# Redesigning a minibinder for an Anisakis simplex protein

Our target is the Ephrin_rec_like domain-containing protein from Anisakis simplex.

Here is the target sequence: MHYQSVLCNPGTFHNETSGRCEPCARGTYQRNMGRARCELCPKASTTLHLAATTVDECVVECRPGNYLDVSTGVCEQCGHMGYQPKAGSTSCYPCPHGTVSLTKNATSLGQCIYNCPPGQQHTSDGACEPCAVGFYKALNDVLCQPCPASTTTEDIGSTSATHCLLRMNF

And here is the starting minibinder: GLEEILRRMSPAELERLEEELVEPFNSTHRQLFAVEARMRASGGGSEADRAERERLKAILAVLIPMLEAVHEEQHAQ

A model of the two together, with the target as the first chain:
Amino acid sequence: MHYQSVLCNPGTFHNETSGRCEPCARGTYQRNMGRARCELCPKASTTLHLAATTVDECVVECRPGNYLDVSTGVCEQCGHMGYQPKAGSTSCYPCPHGTVSLTKNATSLGQCIYNCPPGQQHTSDGACEPCAVGFYKALNDVLCQPCPASTTTEDIGSTSATHCLLRMNF
Amino acid sequence: GLEEILRRMSPAELERLEEELVEPFNSTHRQLFAVEARMRASGGGSEADRAERERLKAILAVLIPMLEAVHEEQHAQ
Repeated sequence: MHYQSVLCNPGTFHNETSGRCEPCARGTYQRNMGRARCELCPKASTTLHLAATTVDECVVECRPGNYLDVSTGVCEQCGHMGYQPKAGSTSCYPCPHGTVSLTKNATSLGQCIYNCPPGQQHTSDGACEPCAVGFYKALNDVLCQPCPASTTTEDIGSTSATHCLLRMNF
Repeated sequence: GLEEILRRMSPAELERLEEELVEPFNSTHRQLFAVEARMRASGGGSEADRAERERLKAILAVLIPMLEAVHEEQHAQ
């Protein structure tokens, strides 16, 4: 036992190798003074910062492709416009301009692929196909969007919601 | 290495670097998409097409980690 360990504040531990008080790593905490180690957060949780002092700082560790919405405490997917390679993140990195992810949980920049032109979306094999009747894809859309209720388009490959017209059939 | 260099850059310098990397990333991705589409249409493509696909993949293998590191550093700042 080293006397210096009784002097370490909560959120730190006495590192025998360095002889210093060092902050608890992410995923650990220490509530008490004078300790030589930090306690692990519960399974599937982590801390957002170093030097956590209580288990209450342990939050859900979101998987890659997701982020923790700190206002709700819930993991959210990055969506079609972002990616996240690391677990335990609170945000996603953006796909570069002109690229989108076909999945909402991209884990790599390599999943940000060239967006299809208006009126088209990606097929499962990466080609572009025209939107079906009843759908459109505008310049800023990722996927073909359904027309609002009671409307449809007359042709494939529609490029705007203005092509969605009222259904007049019986 | 790269992480240390990036950490010393200002937010404005990181943004400029990101912009400089995005263009070749997008261009290479677009070219790769075109080559792969040509290969699908021709039942697997020519040897020239396969060679071009591999060249483009090699470029992306360099660009992707670089741009990911830039995004990570921008986020950390």

Every structure and outcome I describe is a computed prediction, and none has been tested in the laboratory.

## Round 1: tryptophan in place of Val22

We begin on the binder's second helix, with tryptophan in place of Val22. The valine rests against Pro96, in a loop of the target.

The predicted verdict on this variant is that it is detrimental. It has no reliable placement on the target, so I have no new contacts to describe. My guess is that the bulky indole ring cannot fit where the small valine sits. The starting design remains our baseline, the design each new variant has to beat.

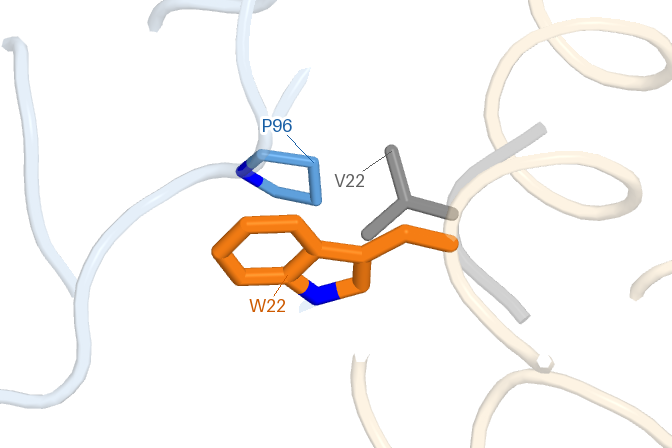
Tryptophan (orange) in place of the binder's Val22 (gray), with the target's Pro96 in blue. In every panel, a dashed line is a polar contact in that particular model; only those that persist from model to model count as bonds in the text.

## Round 2: tyrosine in place of His71

Over on the binder's third helix, we have tyrosine in place of His71. The histidine lies against the target's Tyr83 and Tyr93 and hydrogen-bonds to Tyr83.

With tyrosine engineered in, the target is expected to find this binder a looser partner. The modelled complex becomes uncertain. Tyrosine is still aromatic, but it is longer and carries its polar group farther out, so it probably cannot reproduce histidine's bonding geometry.

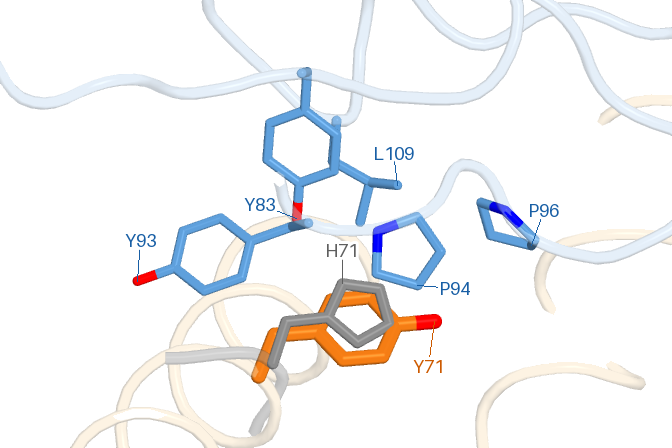
Tyrosine in place of His71, with the target's Tyr83, Tyr93, Pro94, Pro96 and Leu109.

## Round 3: histidine in place of Phe25

Next comes histidine in place of Phe25, on the second helix. The phenylalanine touches two nonpolar target residues, Pro96 and Leu109.

This mutation decreases the binder's predicted affinity, and no trustworthy binding arrangement emerges. Proline and leucine offer hydrocarbon surfaces, so a smaller, more polar ring would plausibly cover less of them while paying a price for leaving water.

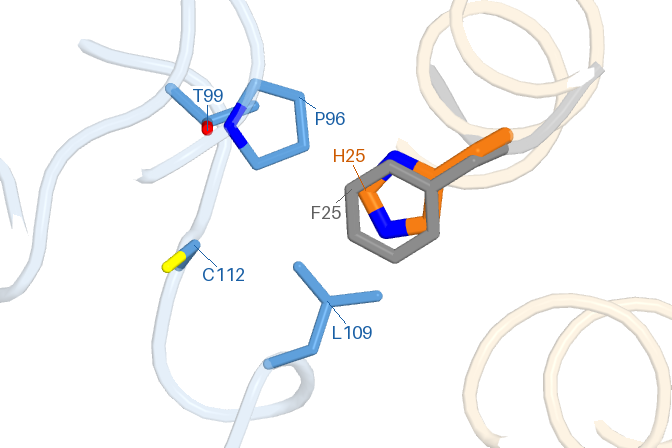
Histidine in place of Phe25, with the target's Pro96, Thr99, Leu109 and Cys112.

## Round 4: methionine in place of Ile64, valine in place of His71

Two mutations arrive together on the third helix: methionine in place of Ile64 and valine in place of His71. The isoleucine leans on the target's Leu109, while the histidine meets its Tyr83 and Tyr93.

The way I read the prediction, this pair is a loss for binding. Where the binder would sit is now unclear. Valine cannot hydrogen-bond to Tyr83, and methionine is more flexible than isoleucine, but I cannot divide the blame between them.

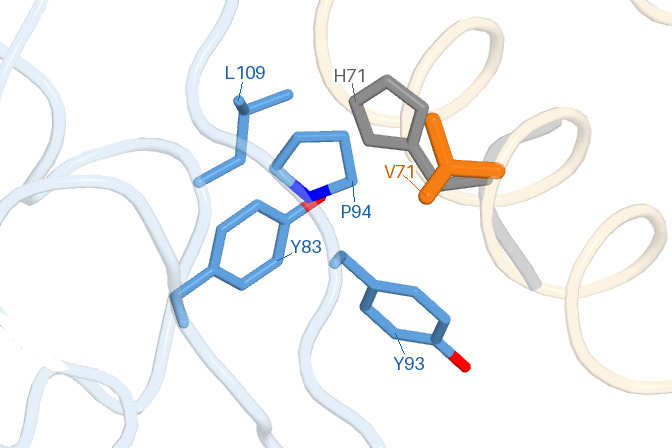
Valine in place of His71, with the target's Tyr83, Tyr93, Pro94 and Leu109.

## Round 5: glutamine in place of His75

Near the end of the third helix, consider glutamine in place of His75. This histidine hydrogen-bonds to the target's Ser91 and touches its Tyr93.

In terms of computed binding, this is neither a clear gain nor a clear loss. Glutamine keeps both contacts and adds a hydrogen bond to Tyr93. Perhaps that bond only replaces one with water and so earns little. The mutation is not carried forward.

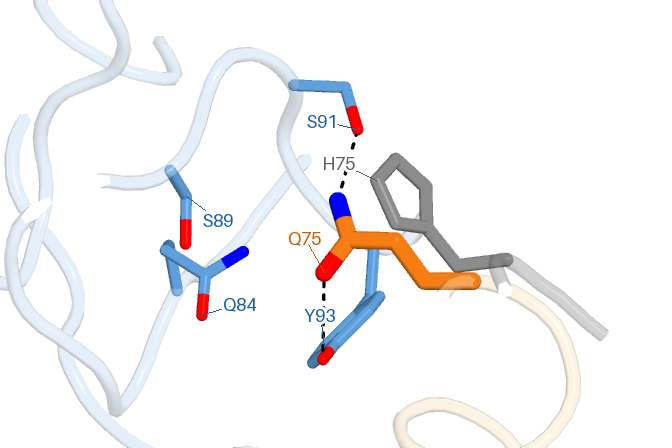
Glutamine in place of His75, with the target's Gln84, Ser89, Ser91 and Tyr93.

## Round 6: histidine in place of Asn26

Back on the second helix, we have histidine in place of Asn26. The asparagine hydrogen-bonds to the backbone of the target's His97.

If this mutation is made, the binder is predicted to bind worse, and it finds no convincing position on the target. Hydrogen bonds are sensitive to distance and angle, and I suspect the larger ring fits poorly where the short amide meets this loop.

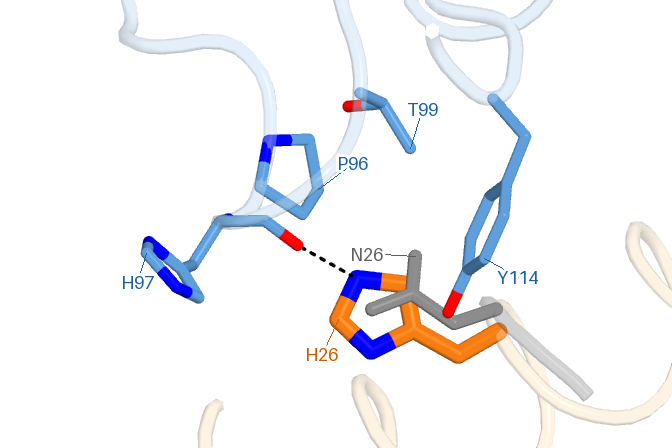
Histidine in place of Asn26, with the target's Pro96, His97, Thr99 and Tyr114.

## Round 7: leucine in place of His71

Now take leucine in place of His71, the binder residue that touches the target's Tyr93 and bonds to its Tyr83.

For the leucine variant, the computed verdict is detrimental. The complex is too uncertain to read contacts from. Leucine has roughly histidine's bulk but neither its flat ring nor its nitrogens, which suggests that filling the space is not enough.

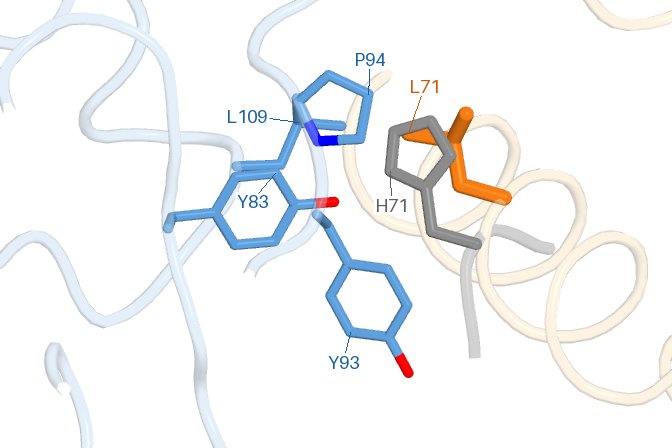
Leucine in place of His71, with the target's Tyr83, Tyr93, Pro94 and Leu109.

## Round 8: glutamine in place of Glu72

One position along, we have glutamine in place of Glu72. The glutamate lies against the target's Lys86 and forms a salt bridge with it.

Build this in, and the target is predicted to find a looser partner, one with no dependable docking position. Glutamine keeps nearly the same shape but drops the negative charge, so the lost attraction to the lysine is the likely cause.

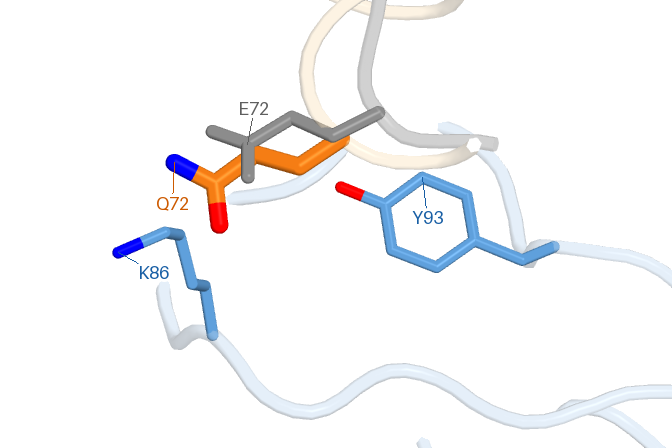
Glutamine in place of Glu72, with the target's Lys86 and Tyr93.

## Round 9: isoleucine in place of Arg40, alanine in place of His71

This round combines isoleucine in place of Arg40 with alanine in place of His71. The arginine, on the second helix, only grazes the target's Asp125, Gly126 and Ala127. The histidine sits against the target's Tyr83 and Tyr93.

Together, these mutations lower the binder's modelled affinity and leave its placement unresolved. Alanine removes the ring and its hydrogen bond, which would fit the earlier results at position 71, though losing the arginine may also matter.

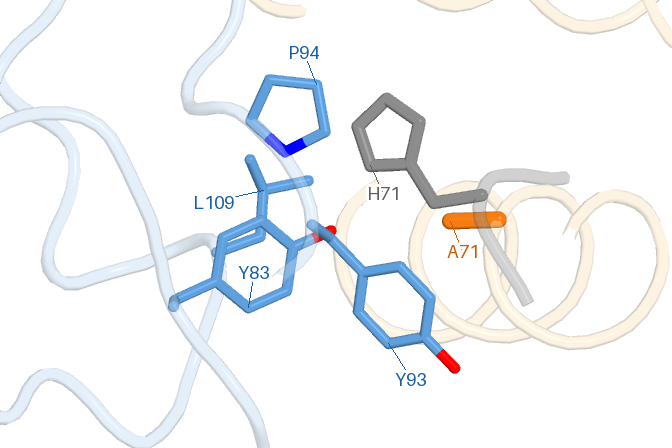
Alanine in place of His71, with the target's Tyr83, Tyr93, Pro94 and Leu109.

## Round 10: tyrosine in place of Arg40, glutamine in place of Glu68

Here we have tyrosine in place of Arg40 and glutamine in place of Glu68. The arginine brushes the target around Gly126. The glutamate, on the third helix, touches the target's Tyr83 and Leu109 and hydrogen-bonds to its Ser108 and the backbone of Leu109.

As I see it, the pair is a predicted loss for binding. No credible bound arrangement comes out. Glutamine swaps a hydrogen-bond acceptor for a donor, which could upset the glutamate's bonds, but the tyrosine could be responsible too. Our baseline is still the starting design.

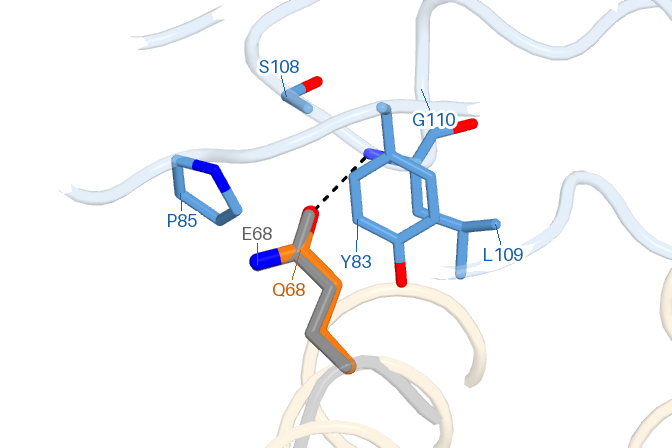
Glutamine in place of Glu68, with the target's Tyr83, Pro85, Ser108, Leu109 and Gly110.

## Round 11: glutamine in place of both His29 and Phe33

These mutations lie a turn apart on the second helix: glutamine in place of His29 and glutamine in place of Phe33. The histidine rests on the target's Ile113, and the phenylalanine on its Gly126.

In terms of predicted binding, this is a large improvement, and both mutations enter the baseline. Gln29 hydrogen-bonds to the target's backbone at Gly110 and Cys112. Gln33 lies against the target's Ile113 and Tyr114 and bonds to the backbone of Tyr114. Elsewhere, the binder's Arg30 gains a hydrogen bond to that tyrosine, and its Arg40 gains one to the backbone of the target's Asp125.

My inference is that this stretch of target exposes backbone groups that flexible amides satisfy better than the rings do. The credit belongs to the pair, since neither mutation is tested alone.

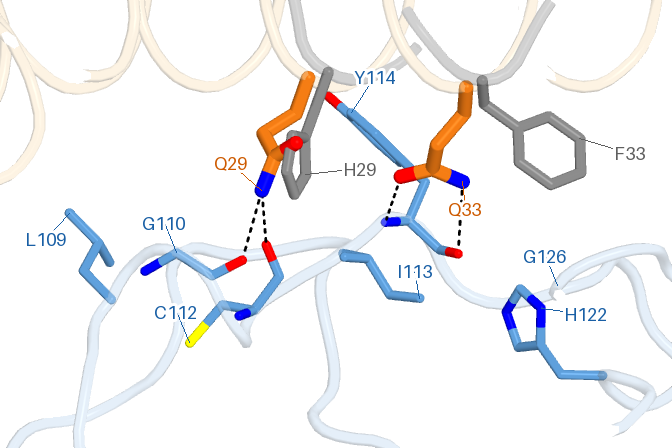
Glutamines in place of His29 and Phe33, with target residues including Gly110, Cys112, Ile113, Tyr114 and Gly126.

## Round 12: leucine in place of Glu68

On this baseline comes leucine in place of Glu68. Recall that the glutamate touches the target's Tyr83 and Leu109 and bonds to Ser108 and the Leu109 backbone.

Make this mutation, and the binder is expected to bind worse. Leucine contacts the target's Tyr83 and Tyr93, and the binder's Glu72 also reaches Tyr93, but position 68 loses its hydrogen bonds. The binder's Arg30 loses its bond to Tyr114, while its Arg40 and Ile64 come away from the target's Ala127 and Gly110, respectively. Nonpolar contact apparently cannot replace a polar anchor, and we keep the glutamate.

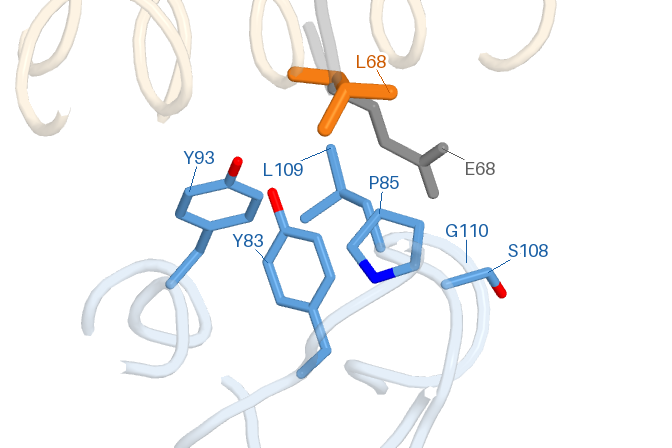
Leucine in place of Glu68, with target residues including Tyr83, Tyr93, Ser108 and Leu109.

## Round 13: tyrosine in place of His75

Next is tyrosine in place of His75. In the current baseline, this histidine simply lies against the target's Tyr93.

The predicted verdict here is beneficial, and the tyrosine joins the baseline. It spreads across the target's Ser91, Tyr93 and Pro94. Since glutamine makes little difference in the starting design, this loop seems to reward a broad aromatic surface more than extra hydrogen bonding.

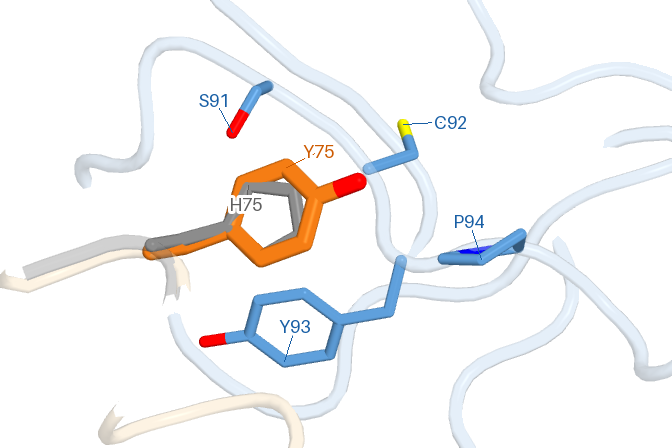
Tyrosine in place of His75, with the target's Ser91, Cys92, Tyr93 and Pro94.

## Round 14: methionine in place of Val22

We return to the second helix for methionine in place of Val22, whose partner on the target is Pro96.

With methionine installed, the target is predicted to hold the binder more loosely, so valine stays. Methionine still touches Pro96, and the binder's Gln29 gains contact with the target's Tyr114, but its Asn26 loses the bond to the target's His97 backbone. Taken with the tryptophan result, this suggests that larger side chains here shift how the helix sits.

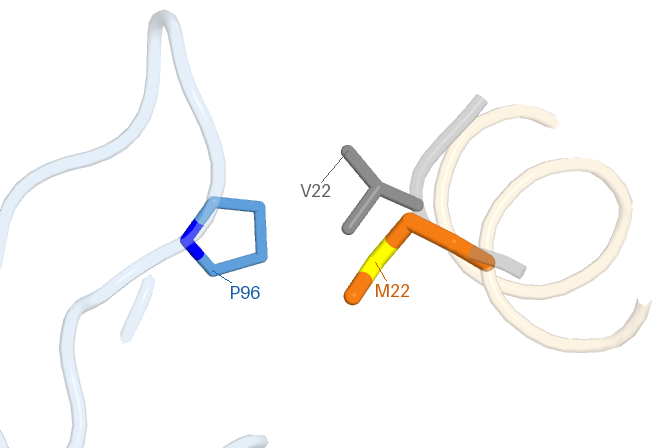
Methionine in place of Val22, with the target's Pro96.

## Round 15: arginine in place of Gln29

Now consider arginine in place of Gln29. The glutamine hydrogen-bonds to the target's backbone at Gly110 and Cys112.

This mutation increases the binder's computed affinity, and it is kept. Arginine preserves those backbone bonds and also lies along the target's Ile113 and Tyr114. The binder's Asn26 now touches Tyr114, and its Arg40 bonds to the backbone of the target's Gly126. Arginine probably does two jobs, donating hydrogen bonds from its tip while its long stem supplies packing.

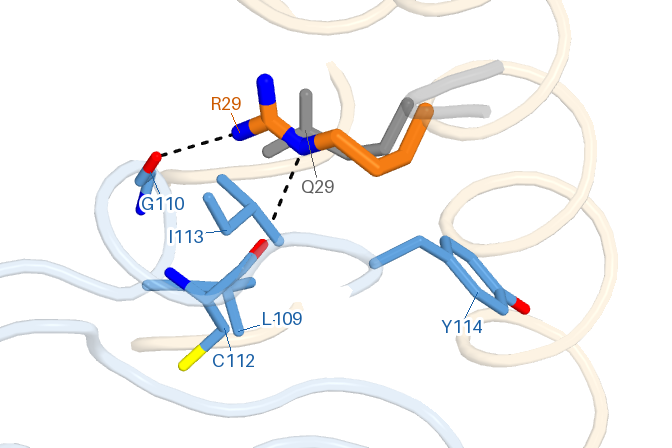
Arginine in place of Gln29, with the target's Leu109, Gly110, Cys112, Ile113 and Tyr114.

## What this target wants from a binder

The best design carries arginine in place of His29, glutamine in place of Phe33 and tyrosine in place of His75. Its predicted binding is far better than the starting design's, and its interface is modelled with confidence.

Here is its sequence: GLEEILRRMSPAELERLEEELVEPFNSTRRQLQAVEARMRASGGGSEADRAERERLKAILAVLIPMLEAVHEEQYAQ

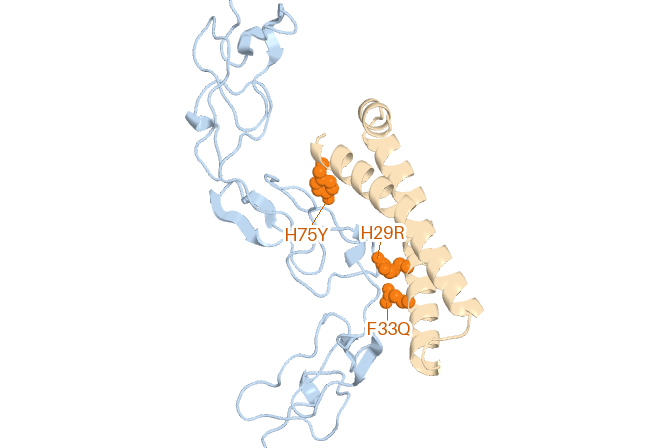
The whole final complex, with the target in pale blue, the binder in pale orange and the side chains that differ from the start as orange spheres.

On the binder's second helix, the predictions favor long polar side chains that reach the target's backbone: Arg29 to Gly110 and Cys112, Gln33 to Tyr114, and Arg40 to Gly126. The binder's Asn26 and Arg30 also gather around Tyr114. Against the target's Pro96 and Leu109, they favor nonpolar cover from a compact Val22 and an aromatic Phe25, with Ile64 and Leu67 alongside, though those two are never tested alone.

On the third helix, they favor Glu68 for hydrogen bonds to the target's Ser108 and Leu109 backbone, His71 against its Tyr83 and Tyr93, a negative charge at position 72 facing its Lys86, and a broad ring at 75 over its Tyr93 and Pro94.

By the same predictions, you should avoid extra bulk at binder position 22, histidine at 25 or 26, leucine at 68 and loss of the charge at 72. And leave His71 in place, since every variant tried without it is predicted to bind worse.